# Designing a minibinder for a winged helix DNA-binding protein

The target is a winged helix DNA-binding protein from Bacillota.

Target sequence: MYYEKLAEEFIHIRTRMLKSPQNQQISRAMQGEKAVLDFLMAHGKKAHPKELSRTLAVSSARIACILNHMEEKELVIRTADELDNRQTIVILTEKGAVISRKQHQELQRLIAQMLEDLGPEDADALLRITKKIADGFEKTEKIPGKERICD

Starting binder: PPPPLSRGQRKQLLYRVIVGTVWSLLAMGQIGKKNRRLAEVRERRAEGEDSEELAEEEERLEQQIAILVAFAGRHQQSAEEAMAILEAAAQ

The predicted pose of the binder on its target:
Amino acid sequence: MYYEKLAEEFIHIRTRMLKSPQNQQISRAMQGEKAVLDFLMAHGKKAHPKELSRTLAVSSARIACILNHMEEKELVIRTADELDNRQTIVILTEKGAVISRKQHQELQRLIAQMLEDLGPEDADALLRITKKIADGFEKTEKIPGKERICD
Amino acid sequence: PPPPLSRGQRKQLLYRVIVGTVWSLLAMGQIGKKNRRLAEVRERRAEGEDSEELAEEEERLEQQIAILVAFAGRHQQSAEEAMAILEAAAQ
């Protein structure tokens, strides 16, 4: 009864979140230049355009457009694949990597701001609970599908 | 057909839904605050208030929003993928 009531409240909160205007803003943003930058940083700074199109769920034409703009900004280069000269490989430049690292540092400040808004007691509780959950994962078998990117 | 989920796998997927939802909600609170401030800054600049400080604030807010939106999106995607796996296994 008690935990069933908490589960109902959680489901209601999540449903409200999914209907919010911010959620629509979030959904649109997952298909742009920053998503490509983040993907390259997480995957060895290299990718074929088909991987980007598939993973980001955008057309080949859209990926080509994004890559053109990123190349103009010197964030990426495109070159022939050493193993198959008919294919193109996208490589993150050092400038692109620096920008990504700067964005990561800013994210850390923004996370601190989120925790500050909760207040010290709630922030500490959230971290304690998150660590308790994460420690339980260390002894659990691998789940089918994609690895978690961030907690 | 995919194999059934173990109790441990189901537990992990449920926690991904919870963790992803919580962190996405926190980010959305900040996104909302920054969206409101960005709209105010843009309105003041459109009305002719054009200072270097307002221009810098507009750019900073846009960058912060983009970072927060990507963060929230990764957590939402993780939660949605976990939910889809749980729903498929409940068939």

All structures and binding outcomes here are computed predictions, and none has been measured.

## 1. How does the binder fare with arginine in place of Gln12 and glutamate in place of Gln77?

It ranks about level with the starting design, which is kept. Arg12 stays against the target's Phe137 but trades Thr140 and Ile143 for Lys142. Binder position 77 only grazes the target with either side chain.

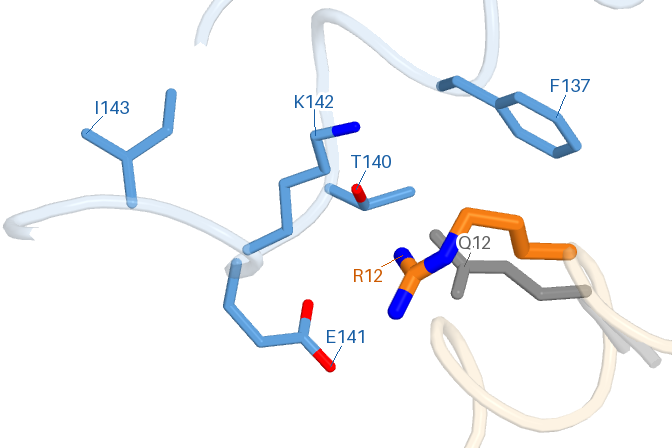
Arginine (orange) in place of Gln12 (gray), with target residues including Phe137, Lys142 and Ile143 in blue. Throughout, dashed lines are the polar contacts of just the one model drawn; some don't hold up in repeat predictions, and the text doesn't count them.

## 2. What about lysine in place of Phe71 and alanine in place of Gly73?

This mutant ranks far lower than the start and is dropped. Phe71 rests on the target's Leu107, Ile111 and Met114, whereas lysine keeps only Leu107. Ala73 gains the target's Met30, but putting a charge on a hydrophobic patch probably costs more.

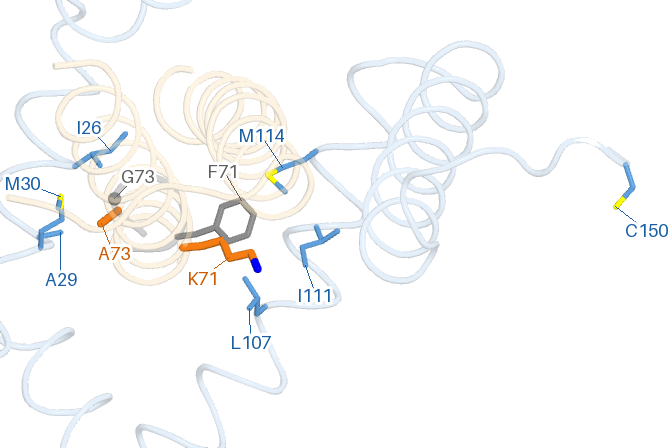
Lysine in place of Phe71 and alanine in place of Gly73, with target Met30, Leu107, Ile111 and Met114.

## 3. What comes of methionine in place of Val19 and phenylalanine in place of Ile31?

The ranking hardly moves, so neither is kept. Met19 meets the target's Ile133 as valine does. Phe31 exchanges the target's Ile26 for Gln25, which in turn loses touch with the binder's Asn35 and Val69.

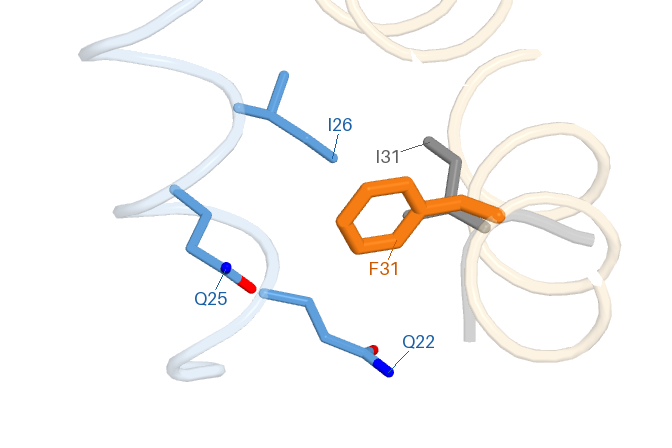
Phenylalanine in place of Ile31, with target Gln22, Gln25 and Ile26.

## 4. How about phenylalanine in place of Gln64 and serine in place of Ala66?

The mutant is comparable by the score, and the start stands. Phe64 gives up a hydrogen bond to the target's Glu106 but lies against it and Leu110, suggesting that the bond is dispensable. Binder position 66 still just brushes the target's Lys34.

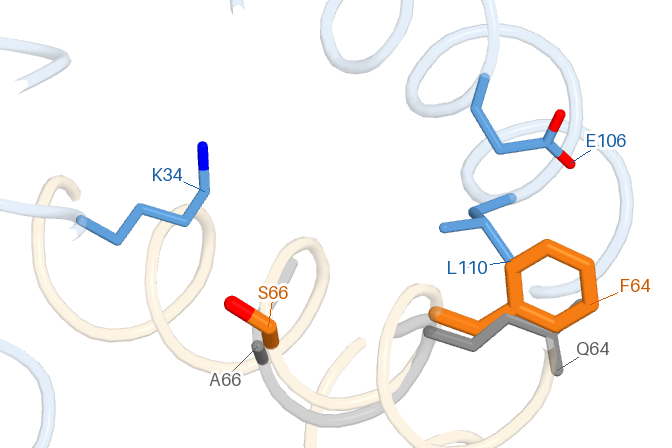
Phenylalanine in place of Gln64 and serine in place of Ala66, with target Lys34, Glu106 and Leu110.

## 5. What happens with arginine in place of Leu68 and asparagine in place of Glu81?

The pair is predicted to destabilize the complex greatly and is discarded. In the starting design, Leu68 touches the target's Leu110, and Glu81 forms a salt bridge with the target's Lys146. The mutant cannot be placed reliably on the target, so which loss matters is uncertain.

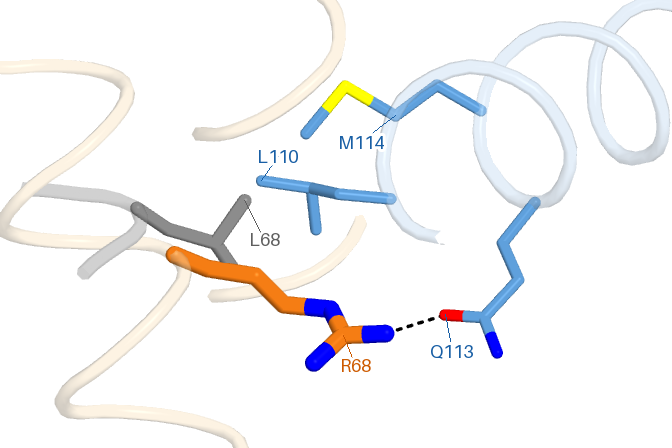
Arginine in place of Leu68, with target Leu110, Gln113 and Met114.

## 6. And with lysine in place of Leu68 and alanine in place of Arg74?

This ranks far worse than the start and is dropped, again without a trustworthy binding arrangement. Alanine cannot make Arg74's salt bridge to the target's Asp38. Both mutants with a charge at position 68 fare badly, which suggests a need for nonpolar contact there, though neither isolates it.

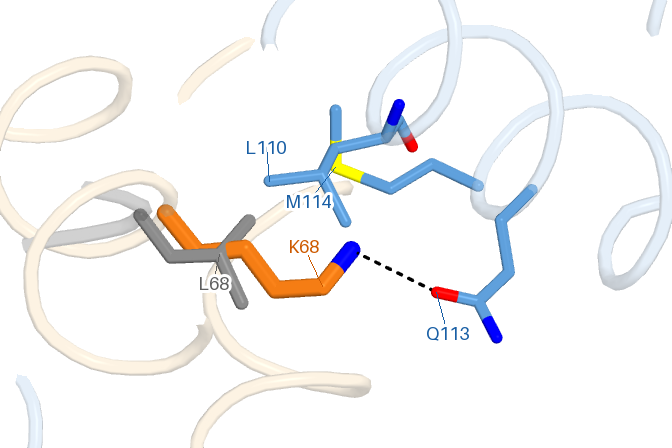
Lysine in place of Leu68, with target Leu110, Gln113 and Met114.

## 7. What do tyrosine in place of Asn35 and histidine in place of Val69 do?

They make the design far inferior by the score and are left behind. Originally, Asn35 hydrogen-bonds to the target's Gln25, and Val69 nestles against the target's Gln25, Ile26 and Ala29. Larger rings may crowd this spot, but the mutant's placement is too uncertain to tell.

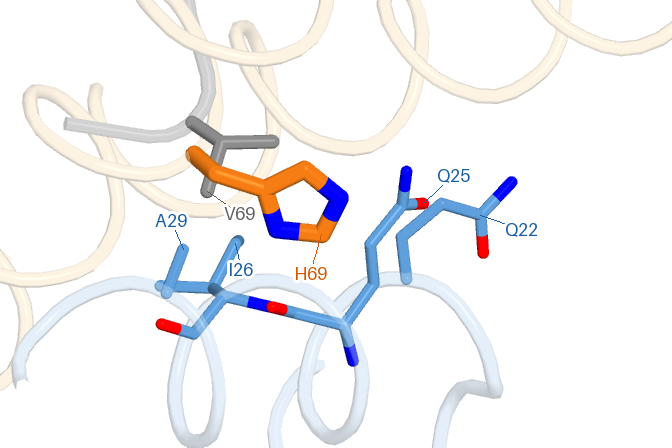
Histidine in place of Val69, laid onto the earlier design's pose, with target Gln25, Ile26 and Ala29.

## 8. What about aspartate in place of Tyr15 and leucine in place of Val19?

This mutant ranks higher and becomes the best design so far. Asp15 keeps the target's Ile133 but loses Phe137, while Leu19 reaches the target's Thr130 as well as Ile133. The binder's Trp23 leaves the target's Ile111 and hydrogen-bonds to Thr130. A closer fit around Thr130 may explain the gain, though neither substitution can be credited alone.

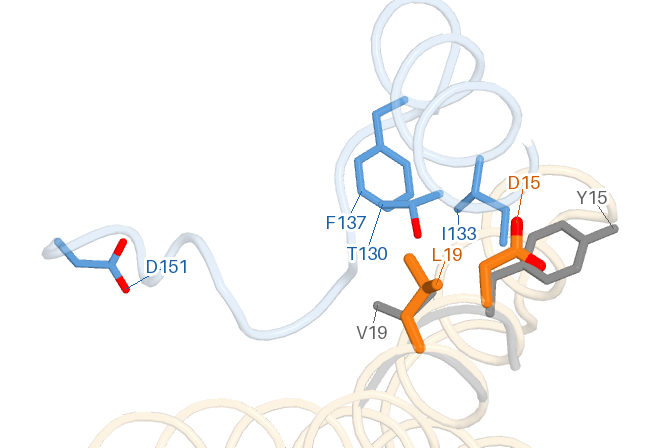
Aspartate in place of Tyr15 and leucine in place of Val19, with target Thr130, Ile133 and Phe137.

## 9. How do methionine in place of Gln12 and phenylalanine in place of Thr21 fare?

They rank worse than the best design so far and are not kept. Met12 preserves glutamine's contacts, but Phe21 lacks threonine's hydroxyl and loses the hydrogen bond to the target's Arg14. The binder's Trp23 also loses its bond to the target's Thr130. These losses are plausible causes.

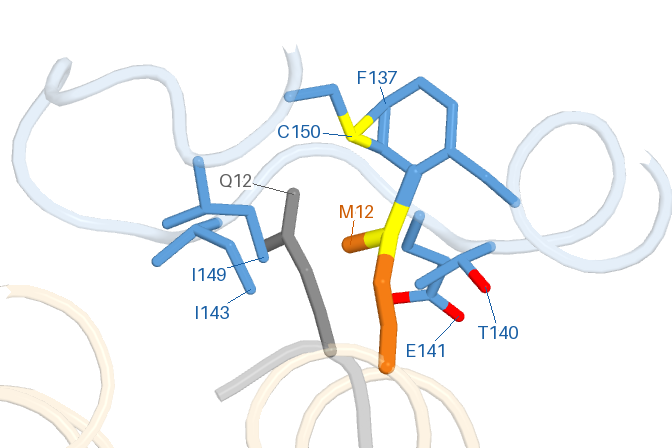
Methionine in place of Gln12, with target Phe137, Thr140 and Ile143.

## 10. What follows from asparagine in place of Asp15 and glycine in place of Met28?

The mutant is inferior by the score and is set aside. Asn15 recovers the target's Phe137, but glycine removes a side chain that spans the target's Met17, Gln22 and Ile26. That gap may be responsible, along with the loss of the binder's Trp23 hydrogen bond.

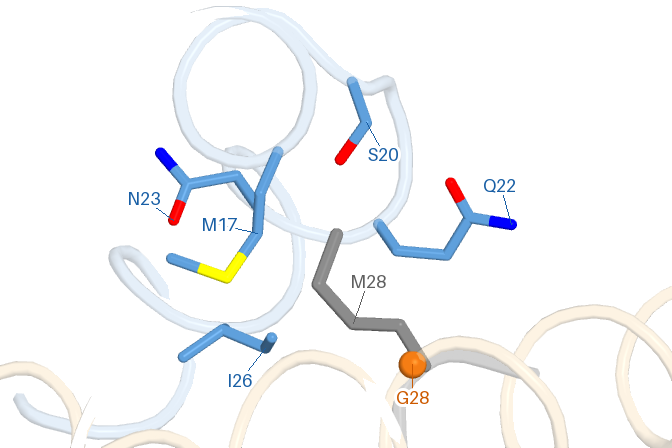
Glycine in place of Met28, with target Met17, Gln22 and Ile26.

## 11. What about arginine in place of Gln64 and isoleucine in place of Glu80?

Predicted stability is about the same, and the best design so far stays. Arg64 forms a salt bridge with the target's Glu106, while Ile80 forfeits one with the target's Arg14. The effects may cancel, or both may be small.

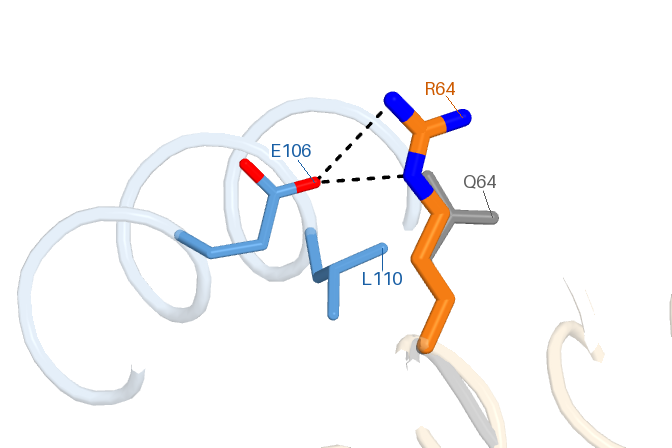
Arginine in place of Gln64, with target Glu106 and Leu110.

## 12. What happens with arginine in place of Thr21 and histidine in place of Met28?

The design ranks far lower, so both are dropped. Arg21 loses the hydrogen bond to the target's Arg14 and the contact with Met17, and brings a positive charge close to Arg14. Repulsion is a likely cause, since His28 keeps methionine's partners and adds a hydrogen bond to the target's Ser20.

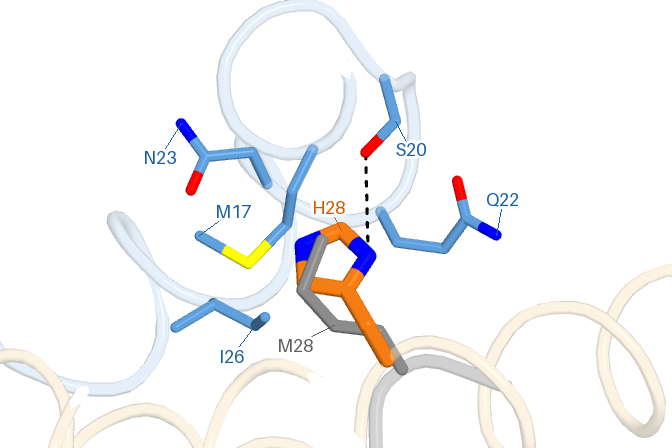
Histidine in place of Met28, with target Met17, Ser20, Gln22 and Ile26.

## 13. How about isoleucine in place of Ala27 and tyrosine in place of Phe71?

The result roughly ties with the best design so far and is not adopted. Tyr71 holds the target's Leu107 and Ile111 but loses Met114, which the binder's Trp23 picks up. Ile27 makes only glancing contact. An aromatic ring seems to suit this patch better than lysine does.

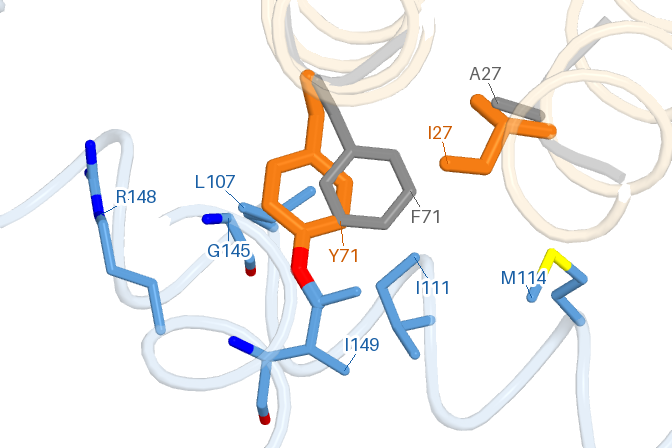
Tyrosine in place of Phe71 and isoleucine in place of Ala27, with target Leu107, Ile111 and Met114.

## 14. What do glutamate in place of Gln9 and aspartate in place of Gln76 do?

Together they are predicted to destabilize the complex, and neither is kept. Glu9 loses the hydrogen bond to the backbone of the target's Lys142, and the binder's Gln12 and Leu13 slip off the same loop. Asp76 gains a salt bridge to the target's Arg14 but gives up Met17 and a hydrogen bond to Asn23. Either site could account for the decline.

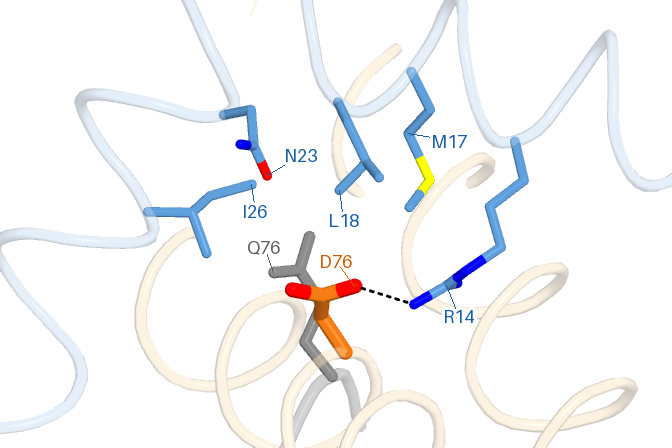
Aspartate in place of Gln76, with target Arg14, Met17 and Asn23.

## 15. What comes of glutamate in place of Gln64 and alanine in place of Val69?

Superior by the score, this mutant becomes the best design so far. Glu64 trades a hydrogen bond with the target's Glu106 for a salt bridge with Arg109, while remaining near Glu106's like charge. Ala69 keeps only the target's Ile26, and the binder's Met28 gains a backbone hydrogen bond to the target's Gln22. The new charge pair, the reduced bulk or both may help.

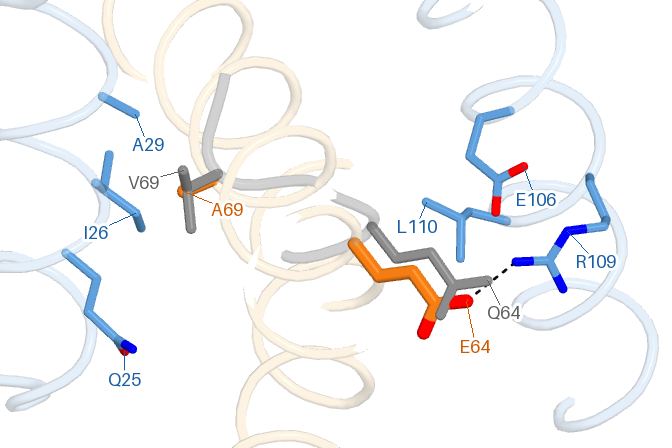
Glutamate in place of Gln64 and alanine in place of Val69, with target Ile26, Glu106 and Arg109.

## 16. What about alanine in place of Ser24 and asparagine in place of Gln63?

The ranking is essentially unchanged, so neither carries forward. Both positions seem peripheral: residue 24 skims the target's Met17 either way, and Asn63 only just reaches the target's Gln103.

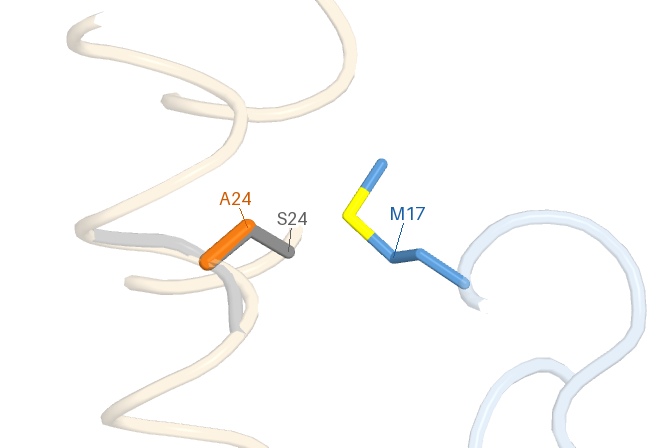
Alanine in place of Ser24, with target Met17.

## 17. How do isoleucine in place of Pro3 and methionine in place of Gln30 fare?

They rank alongside the best design so far, which is retained. Position 3 makes no lasting contact. Met30 loses a hydrogen bond to the target's Asp117 but adds Gln113 to its contact with Met114, perhaps an even exchange.

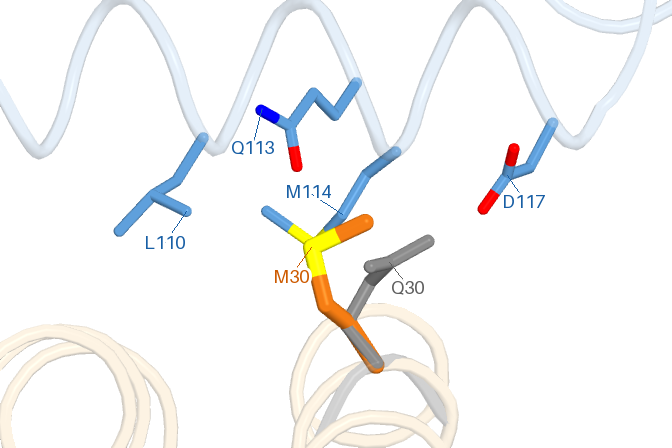
Methionine in place of Gln30, with target Gln113, Met114 and Asp117.

## Which design ranks best overall?

Mutant 15 does, ranking far higher than the start with a confidently predicted interface. It carries aspartate in place of Tyr15, leucine in place of Val19, glutamate in place of Gln64 and alanine in place of Val69.

Final binder: PPPPLSRGQRKQLLDRVILGTVWSLLAMGQIGKKNRRLAEVRERRAEGEDSEELAEEEERLEQEIAILAAFAGRHQQSAEEAMAILEAAAQ

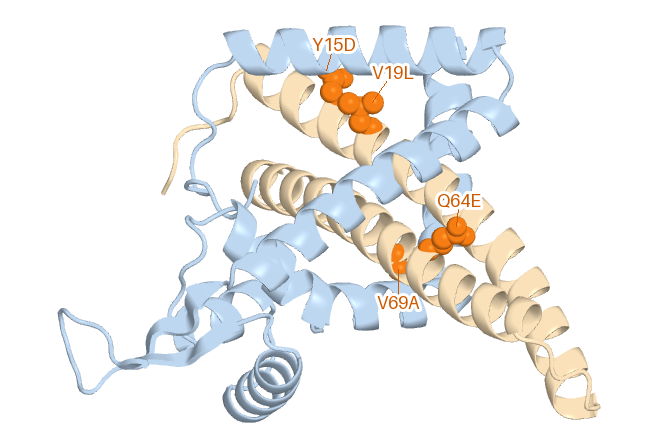
The final complex, with the target pale blue, the binder pale orange and the substituted side chains as orange spheres.

## What does this target want from a binder?

The predictions favor a hydrophobic face spread over two helices, though paired substitutions leave each position's role an inference. On the first helix, Leu19 meets the target's Thr130 and Ile133, Trp23 its Leu115, Leu126 and Leu127, and Met28 its Met17 and Ile26. On the second, Ile67, Leu68 and an aromatic residue at 71 cover the target's Leu107, Leu110, Ile111 and Met114, while a small side chain suits position 69.

Around that face, they favor matched polar partners: Gln9 for the target's Lys142 backbone, Thr21 for its Arg14, Glu64 for its Arg109, Arg74 for its Asp38 and Gln76 for its Asn23. They disfavor designs with positive charge at binder positions 21, 68 or 71, bulky rings at 21 or 69, or no side chain at 28.